# Editing a nanobody against a Rap1a immunity protein domain

A glycine lay in a helix at the heart of the binding site. With no side chain of its own, it left room for a binder's side chains to settle against the helix, among neighbouring tyrosines and aliphatic residues. The target was a Rap1a immunity protein domain-containing protein from Methylococcaceae, and the binder was a 126-residue nanobody. All structures and changes in binding described here were computed, and none was checked by experiment.

Target sequence: MKASKLILIATMLMPISANAGFNAFINGQKLHDKSTAYKSGDIDNAELYDAGAYVYYVMGVVDATIGSGLFCPQNITSDQAANVVSKYLNEHPELWSSSADSLVKAALMKEWPCPK

Starting nanobody: EVQLVESGGGVVQPGGSLRLSCAASGFTFSNYAMYWYRQAAGIERELIASISSDGWILYVKSVKGRFTISRDNSENTMYLQMNSLRAEDTGLYYCAKNERENGSFFLVYFLPLDYWGQGTLVTVSS

Modelled complex:
């Protein structure tokens, strides 16, 4: 009885712990690092590539989640979304260990909340 | 349909100035980011400056402070003022149009440009 309960508790905790380790390829720190080139008007080719990669990542998250009800923009451009995400990252450095996609979604939800 | 026509190239001494123009037609000019590229002999075309539809400007480091990009949406024309010209500025100068309305010019390495002018030759010689 007591050993069976302990095994069930450990089994339930073990699967949750084992599956919680991977949630994304990049975190907020890596996304923020690329976003720093996005704001510059005086950059080299490597910085321009990084800024483009940043914008493309944000576009990918928007495309994957638009129409899901998570956020409700009117018509937005890739630069508008990229600006919103850059602002959010700068305001929340304590969150940069989180997955990059979760931070992008949080930024979009904050800027474009869905009406009730 | 889409046409981009560069002009203003010529021969100039080191330290001199030139102003290039890119006359555009066949699209709503004011809605597109525009680019200046140059090509020296034996080298691939390189981006030197860009200007977005809403007036954001990017220069590569080699021309910053010497070149000024601008646009006049009422004339459908983009300009490049080139000052303090050097021998290494010699080349064929092209304008190019972004592919999408209100598209980010930061995507230039990720989206190919299909519409180019014929180029205008700049020669800086002593």
């Amino acid at each position: 009885m007591k050993a069976s309960k302990l095994i069930l508790i450990a089994t339930m905790l073990m699967p949750i712990s084992a599956n919680a380790g991977f949630n994304a390829f990049i975190n907020g720190q890596k996304l923020h690092d690329k976003s720093t080139a996005y704001k510059s008007g005086d950059i080299d080719n490597a910085e321009l590539y990084d800024a483009g990669a940043y914008v493309y990542y944000v576009m990918g998250v928007v495309d994957a989640t638009i129409g899901s009800g998570l956020f409700c923009p009117q018509n937005i451009t890739s630069d508008q979304a990229a600006n919103v995400v850059s602002k959010y990252l700068n305001e929340h450095p304590e969150l940069w260990s989180s997955s990059a996609d979760s931070l992008v979604k949080a930024a979009l939800m904050k800027e474009w909340p869905c009406p009730k | 349909e889409v046409q981009l026509v560069e002009s203003g190239g010529g021969v100039v001494q080191p330290g001199g100035s030139l102003r290039l123009s890119c006359a555009a037609s066949g699209f709503t000019f004011s809605n597109y980011a525009m680019y200046w590229y140059r090509q020296a002999a034996g080298i691939e075309r390189e981006l030197i400056a860009s200007i977005s539809s809403d007036g954001w400007i990017l220069y590569v480091k080699s021309v910053k402070g010497r070149f000024t990009i601008s646009r006049d949406n009422s004339e459908n024309t983009m300009y490049l003022q080139m000052n303090s010209l050097r021998a290494e500025d010699t080349g064929l100068y092209y304008c190019a149009k972004n592919e999408r309305e209100n598209g980010s010019f930061f995507l230039v390495y990720f989206l190919p440009l299909d519409y180019w002018g014929q180029g205008t030759l700049v020669t800086v010689s002593s």

Numbering runs sequentially along each chain and follows no antibody scheme. The glycine was the target's G52, and the nanobody covered it and its surroundings with residues 106 to 110 of CDR3, its third binding loop. CDR2 and nearby framework residues met the target's loop from D42 to D44. Each design was made from the best design so far and compared with it.

## Design 1: L107→K and Y109→R

Two CDR3 residues became positively charged. L107 had rested on the target's G52, V55, Y56 and M59, while Y109 had lain against its N45, L48 and Y49 and hydrogen-bonded to N45.

Predicted affinity decreased sharply, and both edits were dropped. The variant could not be placed reliably on the target. Burying charges against a largely nonpolar surface was probably costly, though the two effects could not be separated.

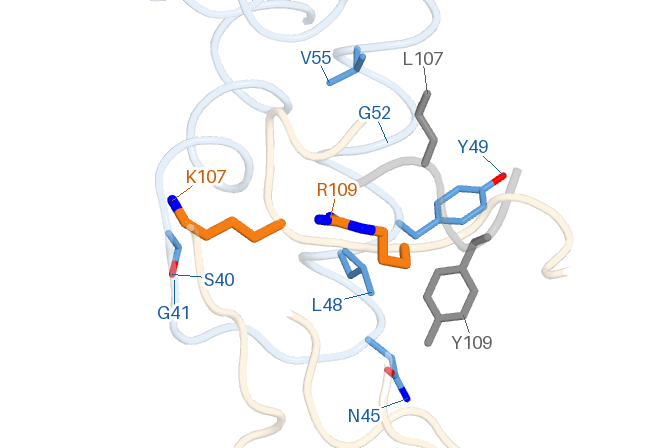
L107→K and Y109→R are laid onto the earlier pose near target N45, L48, Y49, G52 and V55, with old side chains gray, new ones orange and target residues blue. Dashes in these pictures mark polar contacts in a single prediction; only those that persist from model to model count as bonds in the text.

## Design 2: F106→I and V108→I

Isoleucine replaced both F106, whose ring had touched the target's Y38 and A51, and V108, which had leaned on its L48.

This design was expected to be a weaker binder and was set aside. Its binding geometry was uncertain. Losing a flat ring could have left a gap, or the extra carbon at 108 could have caused crowding.

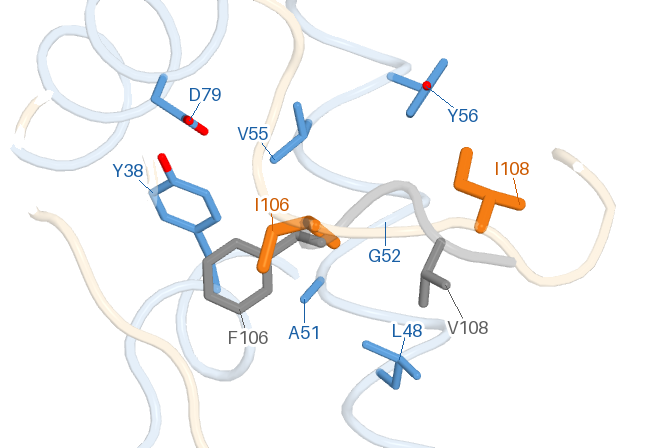
F106→I and V108→I appear with target Y38, L48, A51 and G52.

## Design 3: F106→I and F110→L

Here two CDR3 phenylalanines became aliphatic. F106 had met the target's Y38 and A51, and F110 had covered its Y49, G52 and A53.

A large decrease in predicted affinity followed, so the start remained the best design so far. No dependable pose emerged. The loss exceeded that of design 2, which shared F106→I, hinting that the ring at 110 mattered.

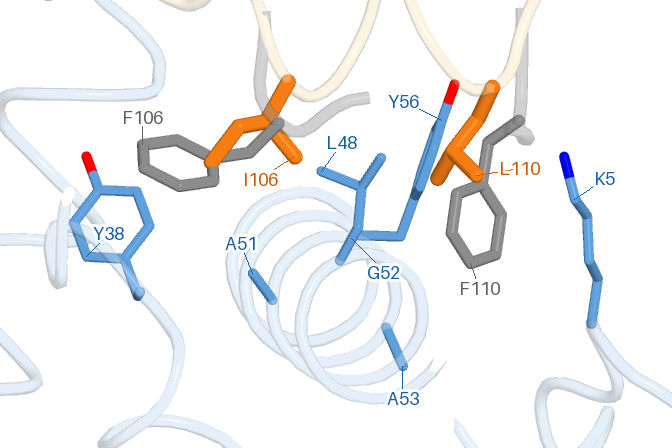
F106→I and F110→L are shown among target Y38, A51, G52, A53 and Y56.

## Design 4: V108→P

Proline took the place of V108, the CDR3 residue resting against the target's L48.

Predicted affinity decreased, and valine stayed. The new contacts could not be established. Proline restricts the backbone and lacks an amide hydrogen, so it may have distorted this stretch of the loop.

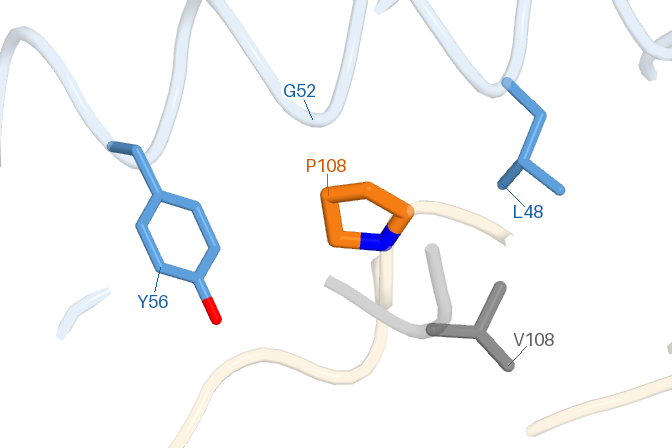
V108→P is drawn beside target L48, G52 and Y56.

## Design 5: F106→N

The binder's F106, which had lain against the target's Y38 and A51, became a small, polar asparagine.

The result was expected to be a much weaker binder and was discarded. Although the model gave no trustworthy placement, an amide would probably have covered less of this patch and been harder to strip of water.

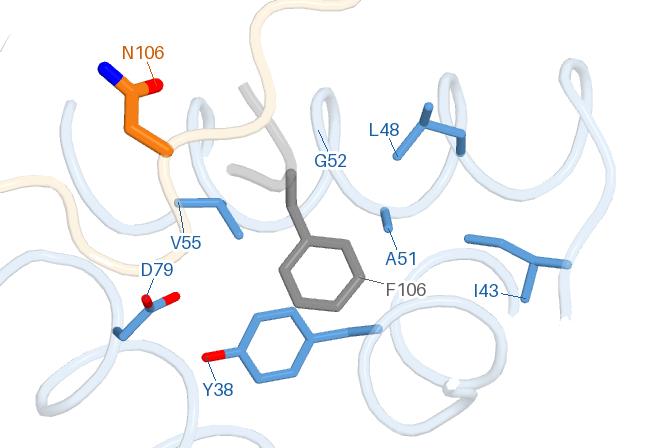
F106→N is overlaid on the earlier pose near target Y38, I43, L48 and A51.

## Design 6: S104→Y and V108→I

Two CDR3 side chains grew. S104 had hydrogen-bonded to the target's D79, and V108 had touched its L48.

Predicted affinity decreased steeply, and neither edit was kept. The pose was unresolved. Tyrosine might have been too long to reproduce serine's hydrogen bond, but V108→I, also present in design 2, could have contributed.

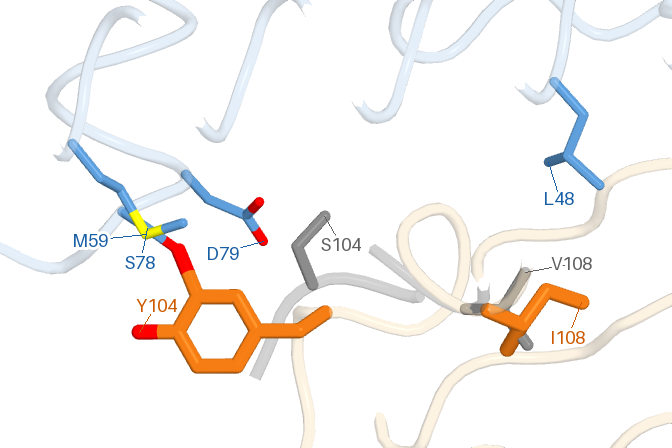
S104→Y and V108→I appear with target L48, M59, S78 and D79.

## Design 7: F106→Y

This edit added a hydroxyl to the ring of F106, the neighbour of the target's Y38 and A51.

Predicted affinity increased, making this the best design so far. Y106 kept both contacts, reached the target's K39 and hydrogen-bonded to its backbone. Elsewhere, binder K61 gained a backbone-to-backbone hydrogen bond with target I43, and binder L111 met target Y56. The likely advantage was that tyrosine preserved the ring's fit while anchoring its tip to a polar group.

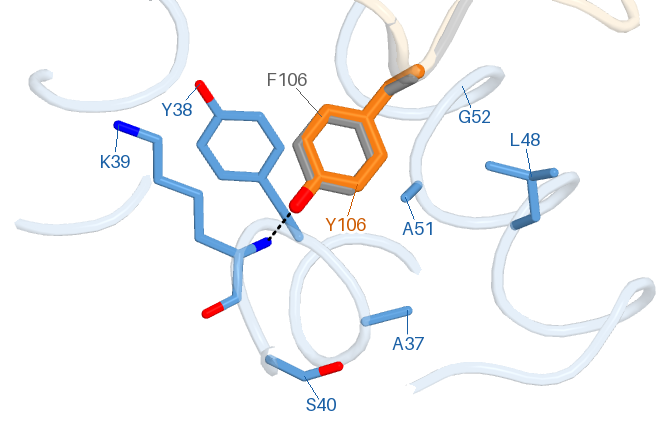
F106→Y is shown with target Y38, K39, S40 and A51.

## Design 8: F110→L

With Y106 carried forward, leucine replaced F110, which in this complex had spanned the target's Y49, G52, A53 and Y56.

The design was expected to bind far more weakly, so F110 was retained. No reliable geometry was available, but the edit had now been tested alone. Glycine and alanine leave a shallow surface on a helix, which a broad ring probably covered better than a branched chain.

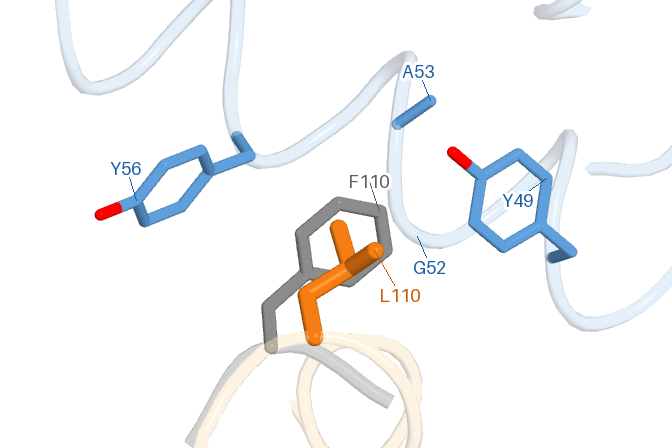
F110→L is drawn against target Y49, G52, A53 and Y56.

## Design 9: Y109→W

Tryptophan replaced Y109, which had hydrogen-bonded to the target's N45 and rested on its L48 and Y49.

Predicted affinity decreased greatly, and the edit was rejected. The variant had no well-defined position on the target. Its larger ring system may have been hard for the loop to accommodate.

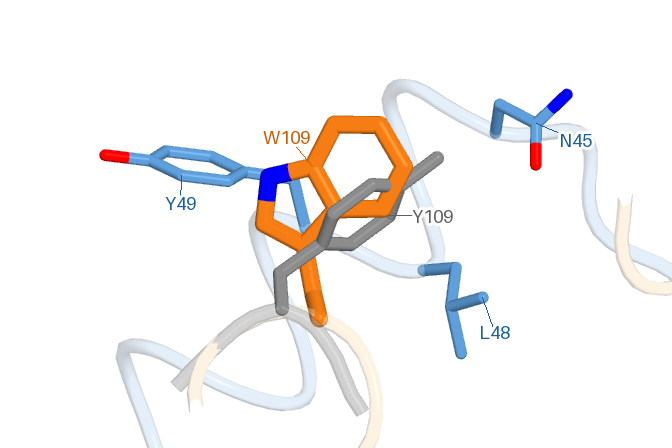
Y109→W appears beside target N45, L48 and Y49.

## Design 10: Y106→L

Leucine was tried in place of Y106, which had touched the target's Y38, K39 and A51 and bonded to the K39 backbone.

A much weaker binder was predicted, and tyrosine stayed. The new contacts were uncertain, but leucine offered neither ring nor hydroxyl, suggesting that nonpolar character alone was insufficient here.

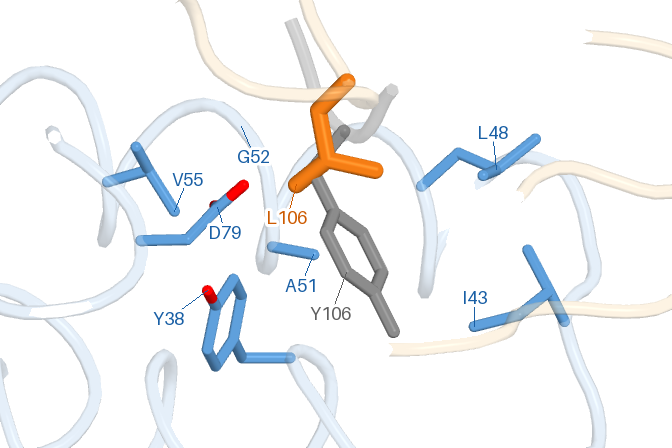
Y106→L is shown near target Y38, I43, L48 and A51.

## Design 11: Y109→L

The binder's Y109, with its hydrogen bond to target N45 and its contacts with L48 and Y49, became leucine.

This brought a large decrease in predicted affinity, and design 7 remained the best design so far. The complex could not be modelled with confidence. In this version of the loop, tyrosine's ring or hydrogen bond may have helped hold CDR3 in place.

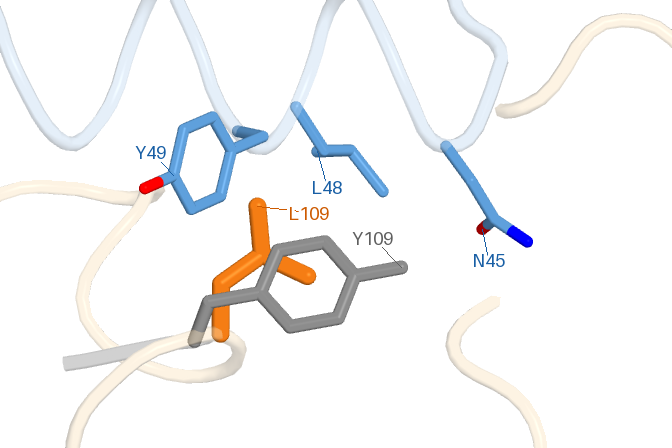
Y109→L is drawn with target N45, L48 and Y49.

## Design 12: Y106→M

Methionine replaced Y106, removing the ring beside the target's Y38 and A51 and the hydroxyl bonded to its K39 backbone.

Predicted affinity decreased markedly, and the edit was dropped. There was no firm pose to inspect. As with leucine, a flexible nonpolar chain seemed a poor substitute for a rigid aromatic ring.

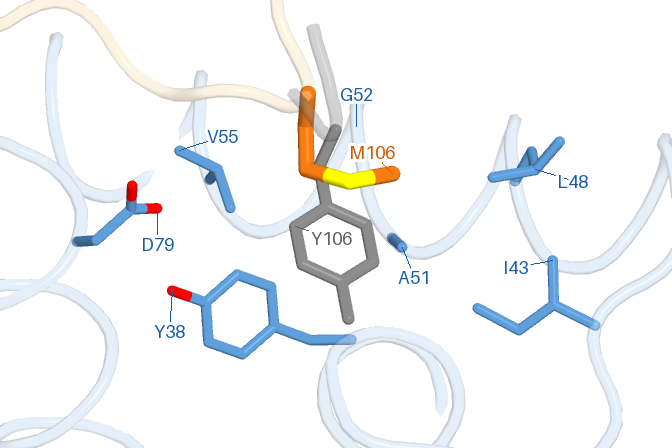
Y106→M appears among target Y38, I43, L48 and A51.

## Design 13: Y109→I

Isoleucine was placed at 109, where tyrosine had bonded to the target's N45 and lain along its L48 and Y49.

The variant was expected to be a far weaker binder and went no further. Its placement was unclear. Besides lacking the ring and hydroxyl, isoleucine branches next to the backbone, which might have strained the loop.

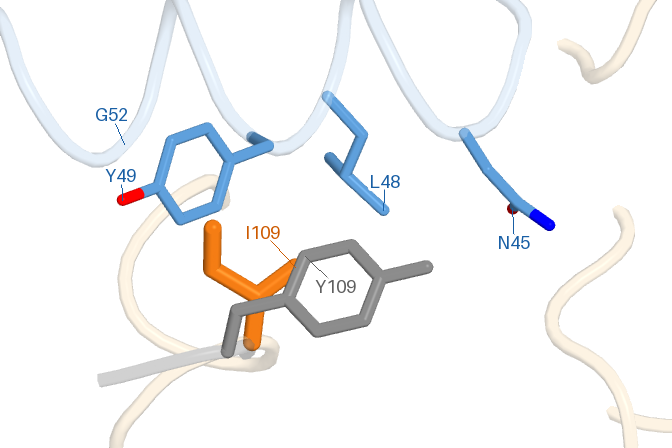
Y109→I is shown with target N45, L48, Y49 and G52.

## Design 14: Y59→M and L107→Y

In CDR2, Y59 had shared a backbone-to-backbone hydrogen bond with the target's I43. In CDR3, L107 had nestled among the target's G52, V55, Y56 and M59. They became methionine and tyrosine, respectively.

Predicted affinity decreased sharply, and both edits were discarded. No credible pose was found. Methionine could in principle keep a backbone bond, so crowding at 107 was a plausible cause, though neither edit was tested alone.

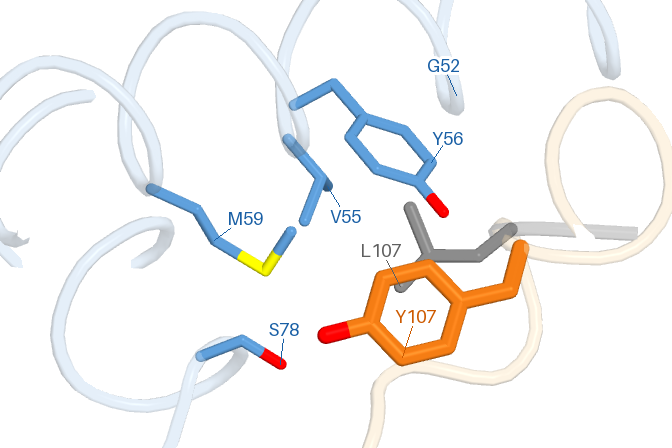
L107→Y is drawn among target G52, V55, Y56, M59 and S78.

## Design 15: Y109→T

Threonine replaced Y109, the partner of the target's N45, L48 and Y49.

Binding was expected to be much weaker, so design 7 still stood. The contacts could not be assigned. Threonine has a hydroxyl, but it was probably too short to cover the nonpolar surface of L48 and Y49.

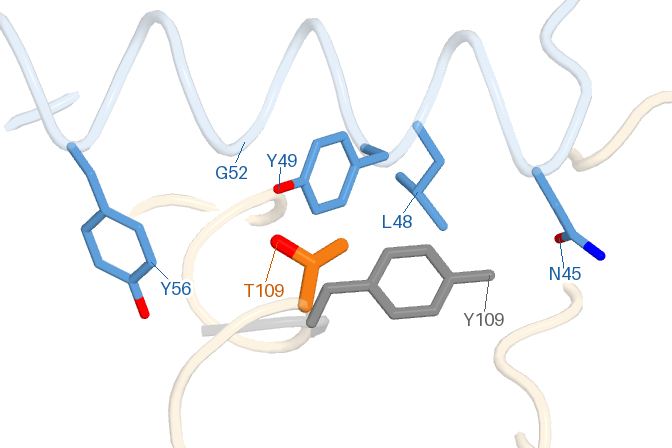
Y109→T appears near target N45, L48, Y49 and G52.

## Design 16: G103→L and F105→P

Leucine and proline replaced G103 and F105, two CDR3 residues that had made no consistent contact with the target.

Predicted affinity increased, and both edits joined Y106 in the best design so far. L103 only grazed the target's M59 and S78, and P105 brushed its D79. Binder N102 regained contact with target T77 and formed a backbone-to-backbone hydrogen bond with S78. Binder K61 again rested against target D44, while binder L107 lost contact with target G52.

Because the new side chains touched so little, the benefit may have come from loop shape. Removing glycine and adding proline both limit backbone freedom, although neither edit could be credited separately.

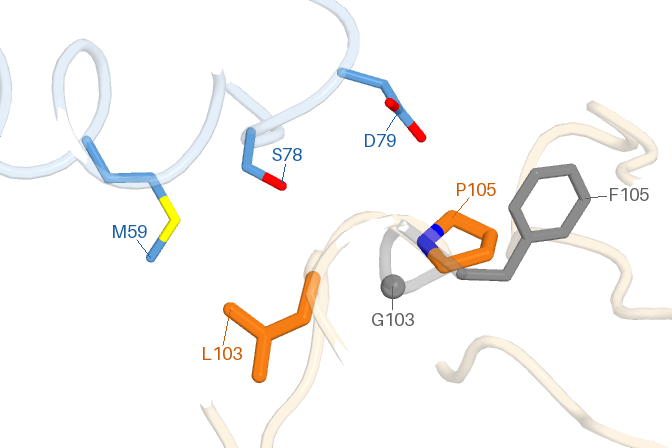
G103→L and F105→P are shown with target M59, S78 and D79.

## Design 17: Y109→L

Leucine was tried at 109 again, now alongside L103 and P105. Here Y109 had touched the target's N45, L48 and Y49 and hydrogen-bonded to N45.

This time the design was expected to be a stronger binder, and the edit was kept. L109 still lay against L48 and Y49 but no longer engaged N45. These contacts did not explain the reversal from design 11. Possibly the altered loop positioned leucine better or no longer needed tyrosine's support.

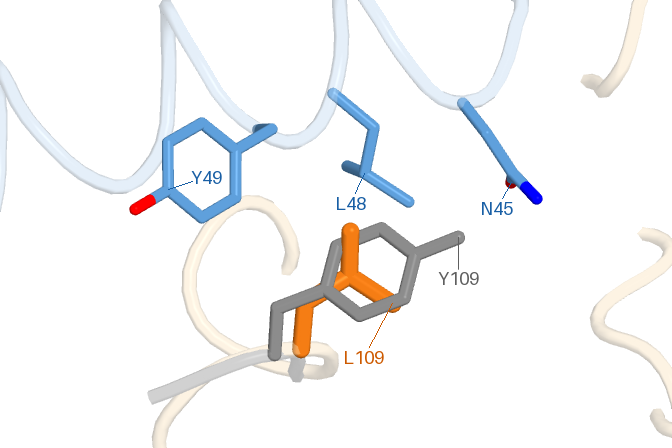
Y109→L is drawn beside target N45, L48 and Y49.

## The resulting nanobody

Design 17 was the best overall. It carried G103→L, F105→P, F106→Y and Y109→L, had a confidently modelled interface, and was expected to be a much stronger binder than the start.

Final sequence: EVQLVESGGGVVQPGGSLRLSCAASGFTFSNYAMYWYRQAAGIERELIASISSDGWILYVKSVKGRFTISRDNSENTMYLQMNSLRAEDTGLYYCAKNERENLSPYLVLFLPLDYWGQGTLVTVSS

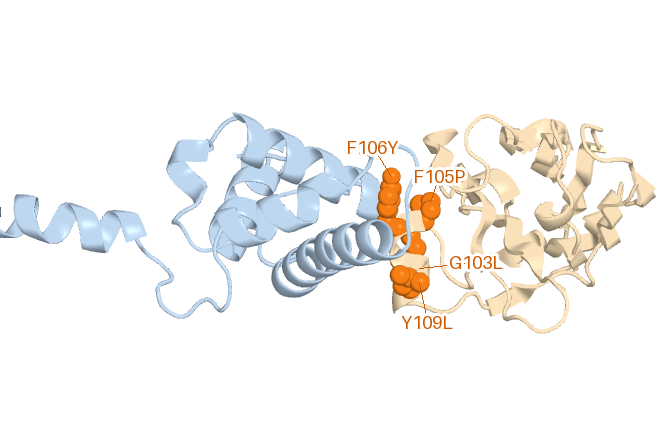
The whole final complex shows the target in pale blue and the binder in pale orange, with side chains that differ from the start as orange spheres.

## What this target wants from a binder

The predictions favored a largely nonpolar CDR3 surface over the helix around the target's G52, with two aromatic anchors. Binder position 106 did best as tyrosine, covering target Y38 and A51 and bonding to the K39 backbone. Position 110 did far better as phenylalanine than as leucine. Between them, L107 met target V55, Y56 and M59, and V108 met target L48. Neither was improved upon, though 107 was only edited in pairs.

Position 109 favored tyrosine or leucine against target L48 and Y49, with leucine preferred only once L103 and P105 were present. Around this core, binder N102 and S104 hydrogen-bonded to target S78 and D79, binder Y59 and K61 held the backbone of target I43, and K61 formed salt bridges with target D44 and E47.

The predictions disfavored the non-aromatic residues tried at 106 and 110, proline at 108, and tryptophan, isoleucine or threonine at 109 in the earlier loop. Paired edits also cautioned against positive charges at 107 and 109 and extra bulk at 104, 107 or 108. Since one edit had opposite predicted effects in two versions of CDR3, a side chain is worth retesting after its loop has changed.